# Side-chain replacements in a nanobody against a DUF5071 protein

The target is a DUF5071 domain-containing protein from Paenibacillus.

Target sequence: MNLRGYLPKDKMDLEGVAHLKTLSSNELIPLIPDLIEWLQDINWPVASELSKLLMPMEDELIPHIKEIVNSNDSQWKYCILSNLVRNFTTRNKVRLKDELMRLSNNPNNEDIKEEIDNLAKEILNSMD

Starting nanobody, numbered sequentially rather than by an antibody scheme: EVQLVESGGGLVQAGGSLRLSCVASGITSLSEYMAWYRQPPGNERDWVATIKGGRTYYADSVKGRFTVSRDNAKNTLYLQMNSLEPEDTATYYCWDVDFRIWGQGTLVTVSS

Modelled complex:
Amino acid sequence: MNLRGYLPKDKMDLEGVAHLKTLSSNELIPLIPDLIEWLQDINWPVASELSKLLMPMEDELIPHIKEIVNSNDSQWKYCILSNLVRNFTTRNKVRLKDELMRLSNNPNNEDIKEEIDNLAKEILNSMD
Amino acid sequence: EVQLVESGGGLVQAGGSLRLSCVASGITSLSEYMAWYRQPPGNERDWVATIKGGRTYYADSVKGRFTVSRDNAKNTLYLQMNSLEPEDTATYYCWDVDFRIWGQGTLVTVSS
Repeated sequence: MNLRGYLPKDKMDLEGVAHLKTLSSNELIPLIPDLIEWLQDINWPVASELSKLLMPMEDELIPHIKEIVNSNDSQWKYCILSNLVRNFTTRNKVRLKDELMRLSNNPNNEDIKEEIDNLAKEILNSMD
Repeated sequence: EVQLVESGGGLVQAGGSLRLSCVASGITSLSEYMAWYRQPPGNERDWVATIKGGRTYYADSVKGRFTVSRDNAKNTLYLQMNSLEPEDTATYYCWDVDFRIWGQGTLVTVSS
């Protein structure tokens, strides 16, 4: 089975996520662009389990997280910040400091509605 | 059988540029999902870049300096490396994500 066959079939596919756990880091890393799309809604059952699977790959996640937090998708930002970035090491939180400060200081209306500014501030304060 | 062969490595001074090639054989077209990895001497393989169709993704350490591209007519994946630093010294591998196949690698040495 090629690696794309391991991707979740839908937002409910917890068995698919269990199969992903059998893959090595080298196999998971190229899949991050597809896997991180399943974190678009924190309420999707797969989002929590995929977040746990991705957590050991903090360094490789950072470029993708930067793209997402610069997008217009506030629900995606919330899930990424809440399930991943909040749990990062301080070293890797610092790598996102400029993005977190922008979200805290210059949120758009949808970001405010989704409390992105408050979450970004919480993460910034945890870096102290 | 699908085979990947990297080339274009060599010795370059810091600040210089190299273009790596990865030629695929045994297929009619490159897989949509390809990646570059590198293995510094005495270390594990590190992810460098991914191309998925027309979208590209880069490790933070190379973003802005490296560019991945493809030429489907030649079944070739490229890695353009600019502003090279001694820390970029490594054996570079292309990786076909769909077929789970590595190339043999090409050595890049960046001297200060």

All structures and all effects of sequence changes are inferred from computational predictions, not measured.

## 1. Y33W/K52N

The Y33W/K52N candidate is predicted to associate with the target more readily than the starting design, and becomes the reference. In CDR1, Trp33 keeps tyrosine's packing against target Arg4 and Leu31, and trades a hydrogen bond to target Asp34 for contact with Pro30. In CDR2, Asn52 gives up lysine's salt bridge to the same aspartate. Broader nonpolar packing may outweigh these polar losses, but neither replacement can be credited alone.

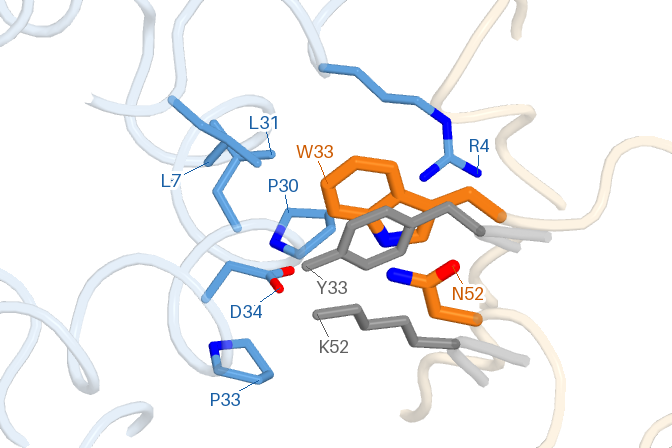
Y33W/K52N near target Arg4, Pro30, Leu31 and Asp34, with old side chains gray, new ones orange and target residues blue. Dashes in these pictures mark polar contacts in a single prediction; some don't hold up in repeat predictions, and the text doesn't count them.

## 2. A35M

As a result of A35M, much predicted affinity is lost. Ala35 in CDR1 only grazes target Pro30, and with methionine no reliable complex emerges. There is probably too little room for a long side chain.

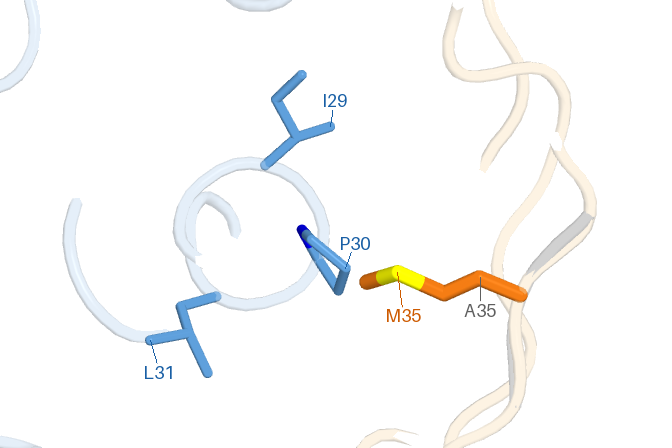
A35M superimposed on the reference pose, with target Ile29, Pro30 and Leu31.

## 3. D98L

The binder with D98L is a far weaker predicted hit than the reference. Asp98 in CDR3 rests against target Asn2 and forms a salt bridge with target Arg4. Leucine cannot pair with that positive charge, which may explain why the candidate finds no convincing placement.

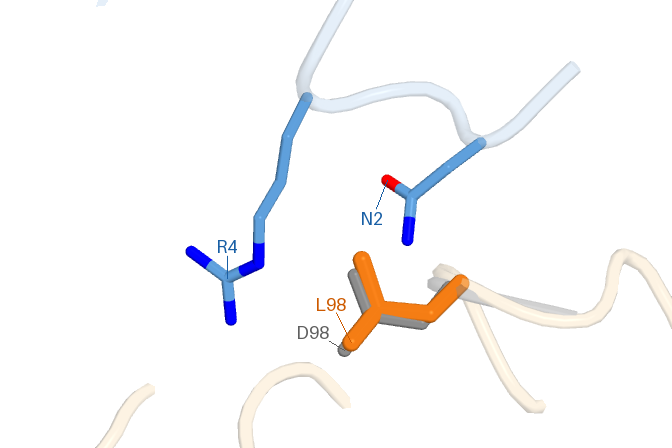
D98L superimposed on the reference pose, with target Asn2 and Arg4.

## 4. W33L

Computed binding strength for W33L seems level with the reference, so Trp33 stays. Leucine still meets target Arg4 and Pro30 but not Leu31, while binder Thr50 gains contact with that proline. A sizeable aliphatic group apparently serves about as well as an aromatic ring here.

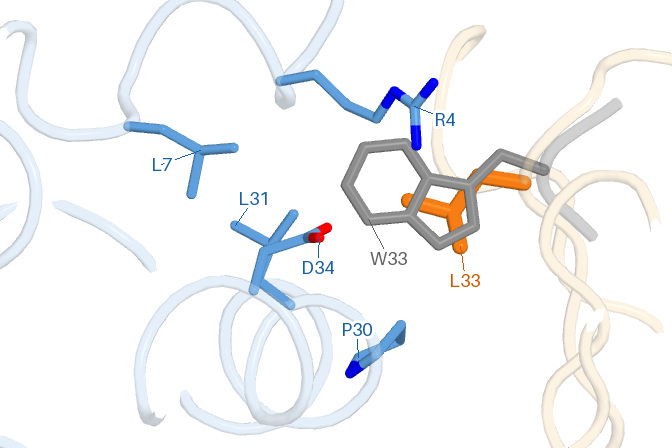
W33L beside target Arg4, Pro30 and Leu31.

## 5. W33Y/Y57L

It seems that W33Y/Y57L, placed in the reference, is highly unfavorable to modelled binding. The replacements alter both the tryptophan on target Arg4, Pro30 and Leu31 and the CDR2 tyrosine on target Pro33 and His64. No dependable complex results, and the two effects cannot be separated.

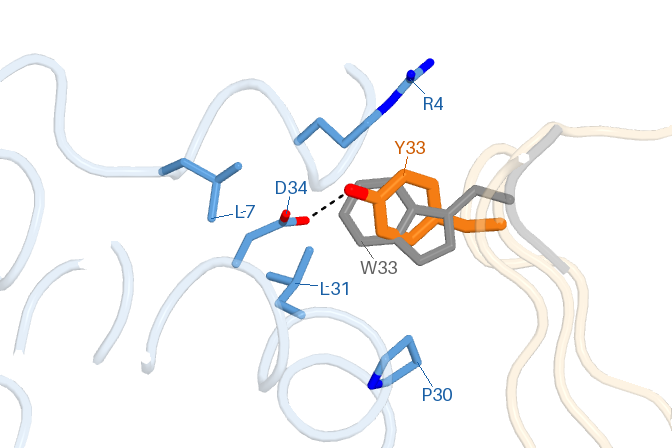
The W33Y replacement beside target Arg4, Pro30, Leu31 and Asp34.

## 6. Y57F

The Y57F candidate is expected to associate more readily than the reference, and takes its place. Phe57 lies against target Pro33 and His64 as tyrosine does, and binder Thr50 now reaches target Pro30. The ring appears to supply the useful packing, while the hydroxyl may carry a desolvation cost or shift the fit.

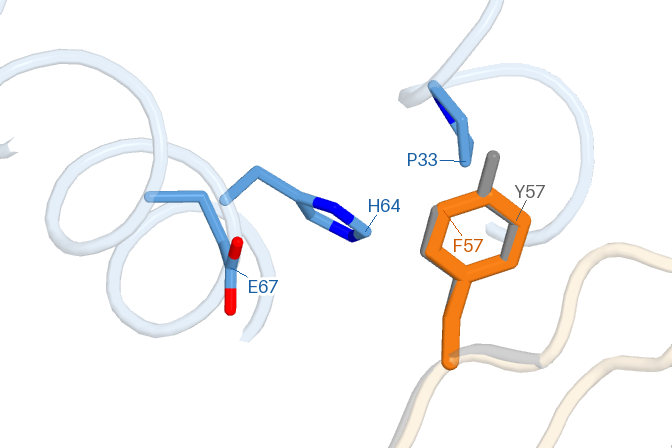
Y57F beside target Pro33, His64 and Glu67.

## 7. N52H

As a result of N52H, predicted affinity falls sharply. Binder Asn52 lightly brushes target Arg4 and Asp34, whereas histidine brushes only Asp34. Elsewhere, framework Lys63 loses its salt bridge to target Glu67. The bulkier ring may shift the binder, although the local contacts do not explain so large a drop.

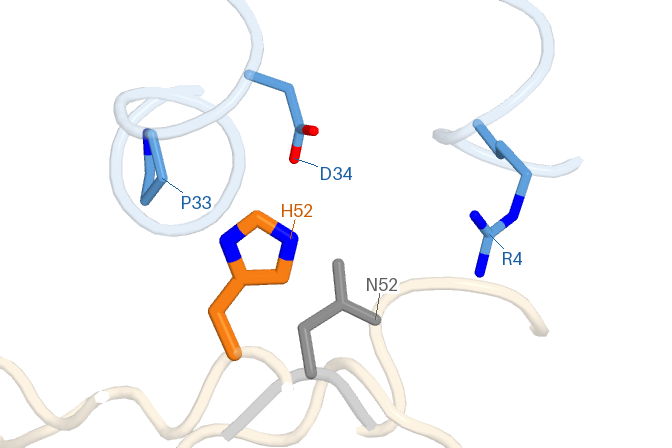
N52H beside target Arg4, Pro33 and Asp34.

## 8. V97T

The binder with V97T is computed to be a much weaker hit than the reference. Val97 in CDR3 sits against target Leu3 and Pro30, and the threonine candidate cannot be positioned reliably. Because the two side chains are similar in shape, the likely cause is a hydroxyl forced into a nonpolar contact.

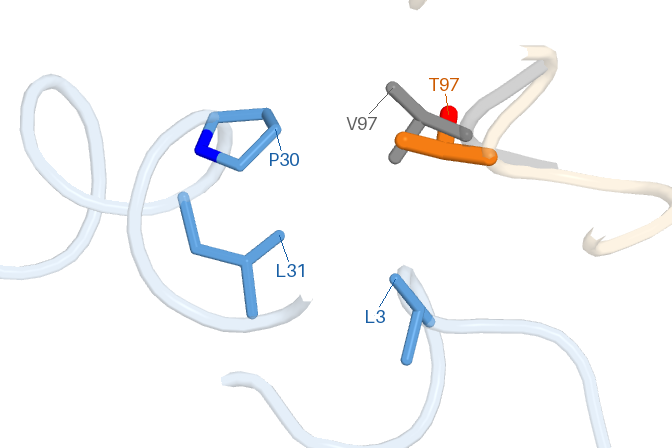
V97T overlaid on the reference pose, with target Leu3, Pro30 and Leu31.

## 9. W33T/F57Y

Predicted binding strength for W33T/F57Y seems far lower than for the reference. Thr33 retains target Pro30 but loses Arg4 and Leu31, while Tyr57 keeps the ring packing and adds a hydrogen bond to target Glu67. Binder Ala35, Asn52 and Val97 gain contacts, but binder Lys63 loses its bridge to Glu67, and binder Arg100 its hydrogen bond to the target Met1 backbone. Threonine may be too small, though restoring tyrosine probably contributes too.

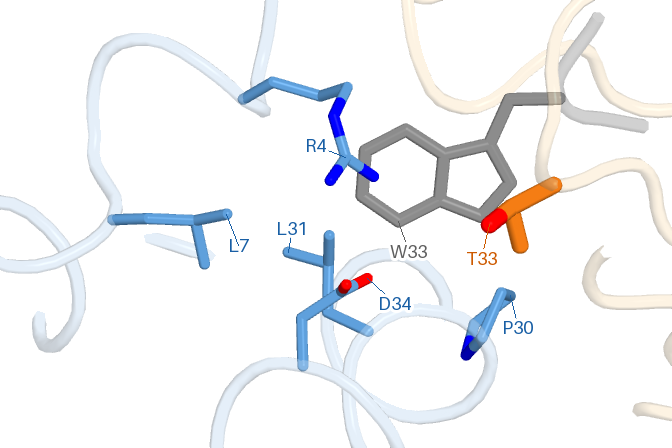
The W33T replacement beside target Arg4, Pro30 and Leu31.

## 10. F57A

In the reference, F57A appears unfavorable to predicted binding. Phenylalanine covers target Pro33 and His64, whereas alanine scarcely reaches the histidine. This supports the inference that the ring provides useful packing.

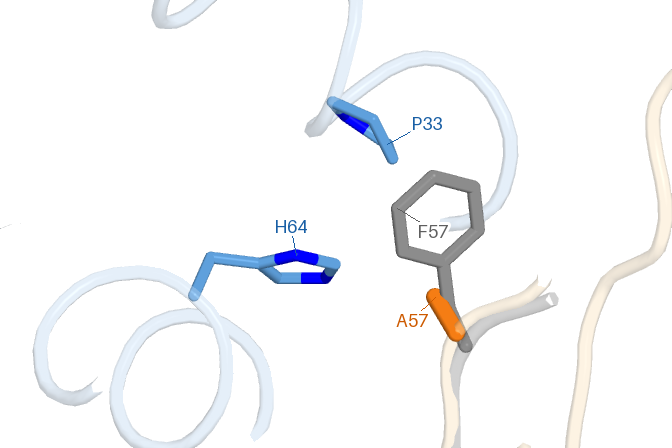
F57A beside target Pro33 and His64.

## 11. D98Y

The D98Y candidate is modelled as associating less readily than the reference. Tyr98 lies against target Asn2 and hydrogen-bonds to it, but the salt bridge to target Arg4 is gone. Neutral contacts apparently do not make up for the charge pair.

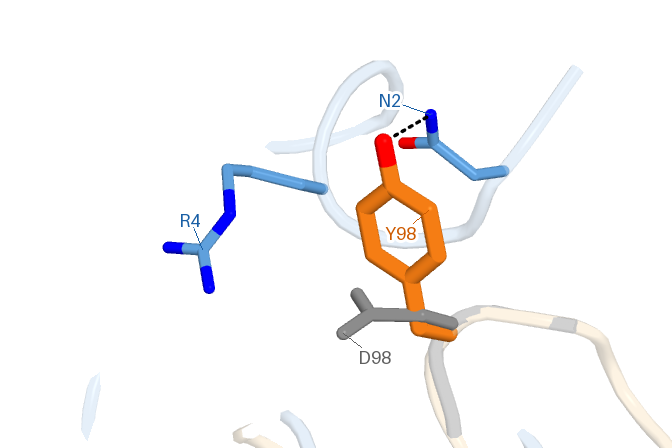
D98Y beside target Asn2 and Arg4.

## 12. A35F/R55M

As a result of A35F/R55M, much computed affinity is lost, and no trustworthy complex is obtained. Methionine cannot keep the salt bridges from CDR2 Arg55 to target Asp34 and Glu37, and phenylalanine adds bulk where alanine skims target Pro30. Either change could be responsible.

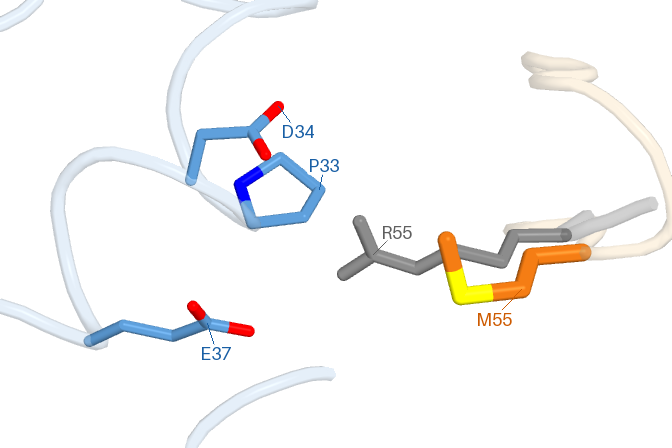
The R55M replacement overlaid on the reference pose, with target Pro33, Asp34 and Glu37.

## 13. A35T

The binder with A35T is a far weaker predicted hit than the reference. Both side chains make only marginal contact with target Pro30, so the contacts offer no explanation. Together with A35M, the result suggests that this position tolerates little added volume.

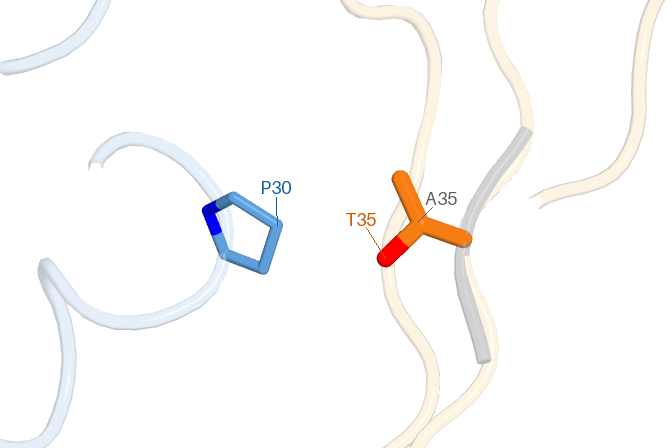
A35T beside target Pro30.

## 14. A59V/D98Q

Modelled binding strength for A59V/D98Q seems lower than for the reference. Val59 in CDR2 loses alanine's faint contact with target Pro63. Gln98 exchanges the bridge to target Arg4 for packing against Asn2 and a backbone-to-backbone hydrogen bond with Leu3, and binder Arg100 releases the target Met1 backbone. The missing charge is a plausible cause, but is not isolated here.

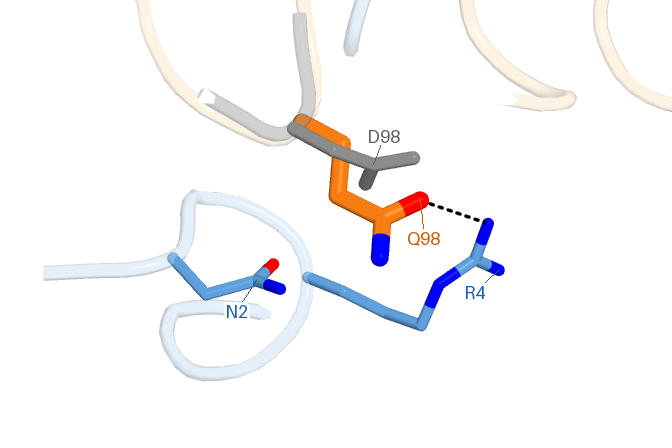
The D98Q replacement beside target Asn2 and Arg4.

## 15. E32D

It seems that E32D is favorable to predicted binding, and this candidate becomes the reference. Glu32 in CDR1 only just reaches target Arg4, and the shorter aspartate has no persistent target contact. The contacts do not account for the gain, which might reflect an effect on loop shape.

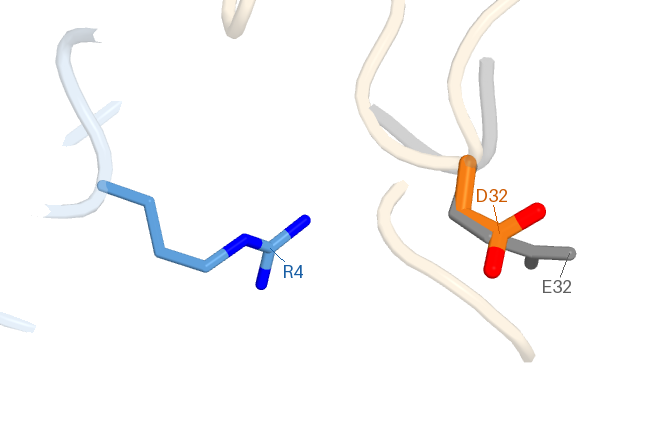
E32D shown with target Arg4.

## 16. V97W

The V97W candidate is predicted to associate far less readily than the reference. Valine's fit against target Leu3 and Pro30 gives way to an uncertain placement of the binder. Tryptophan is probably too large, which, alongside V97T, points to a site that is both tight and nonpolar.

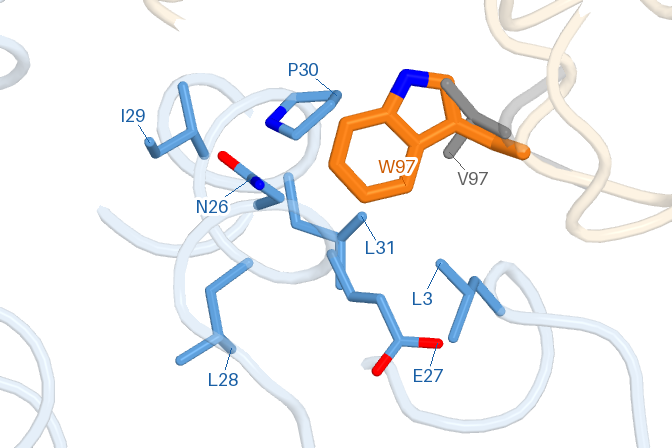
V97W superimposed on the reference pose, with target Leu3, Glu27, Pro30 and Leu31.

## 17. D98W

As a result of D98W, expected affinity drops steeply. Trp98 rests against target Asn2 and Arg4 but forms no salt bridge, and binder Thr50 leaves target Pro30. Touching the arginine seems a poor substitute for complementing its charge.

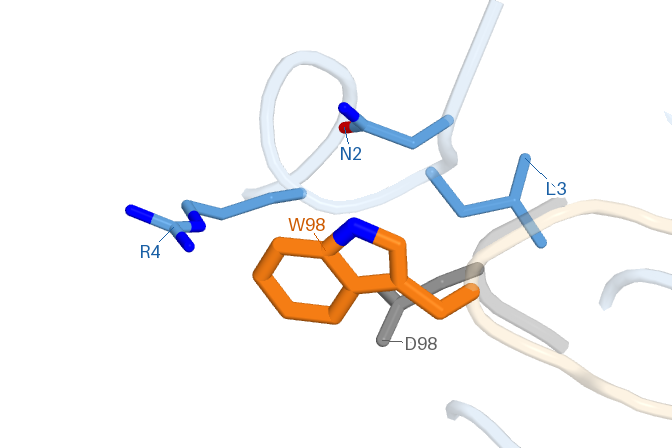
D98W beside target Asn2, Leu3 and Arg4.

## 18. F57L/R100Y

The binder with F57L/R100Y is a much weaker computed hit than the reference, with no well-defined complex. Leucine removes the ring facing target Pro33 and His64. Tyrosine replaces CDR3 Arg100, which lies along target Leu3 and pairs with Glu27. Each loss could matter, and their shares are unknown.

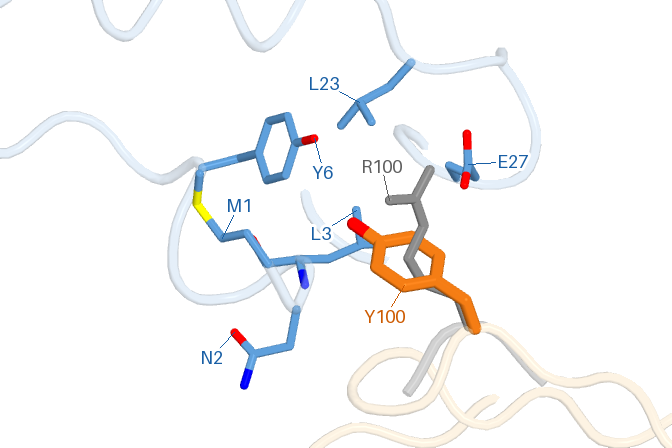
The R100Y replacement overlaid on the reference pose, with target Met1, Leu3 and Glu27.

## 19. D98L

Predicted binding strength for D98L, now in a reference carrying Asp32 and Phe57, again seems far lower. Leu98 contacts target Asn2 and makes a backbone-to-backbone hydrogen bond with Leu3, but forfeits the bridge to Arg4. Binder Thr50 also loses target Pro30, and binder Arg55 its bridge to target Asp34. Aspartate may therefore help hold the wider interface in register.

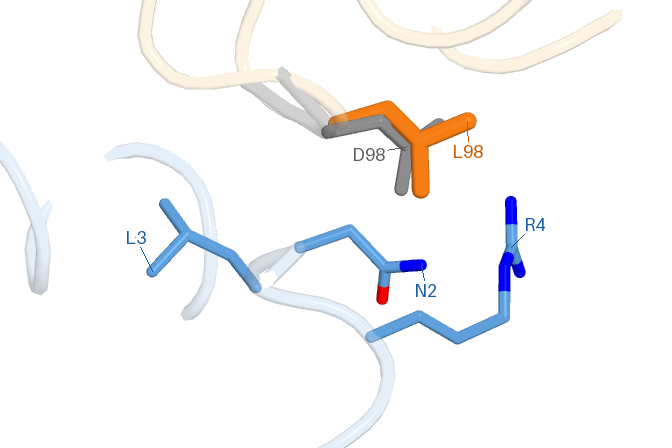
D98L beside target Asn2, Leu3 and Arg4.

## Final design and target preferences

The best design is candidate 15, which carries E32D/Y33W/K52N/Y57F. It is predicted to bind far better than the starting nanobody, with a confidently modelled interface.

Final sequence: EVQLVESGGGLVQAGGSLRLSCVASGITSLSDWMAWYRQPPGNERDWVATINGGRTFYADSVKGRFTVSRDNAKNTLYLQMNSLEPEDTATYYCWDVDFRIWGQGTLVTVSS

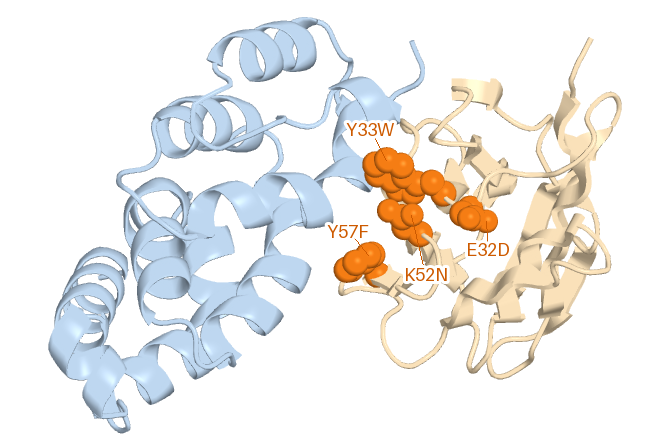
The final complex, with the target pale blue, the binder pale orange and side chains that differ from the start as orange spheres.

The predictions favor closely fitted nonpolar side chains against target Leu3, Pro30, Leu31 and Pro33. On the binder, this means tryptophan or leucine at 33, compact valine at 97, and phenylalanine over tyrosine or alanine at 57. Binder Ala35, Asn52 and Asp32 are also favored, despite making little or no contact.

Around this patch, the predictions favor complementary charge, most clearly binder Asp98 opposite target Arg4. Binder Arg55 pairs with target Asp34 and Glu37, and binder Arg100 with target Glu27, although neither arginine is replaced alone. Framework Asp60 bridges to target Lys66 and Arg95, and framework Lys63 to target Glu67. These two positions remain untested, as do the packing residues Tyr37, Trp47, Thr50, Trp95 and Trp102 of the binder.

The changes to avoid, according to the predictions, are added bulk at binder position 35, histidine at 52, a polar or very large side chain at 97, and a neutral residue at 98, even one that makes new contacts.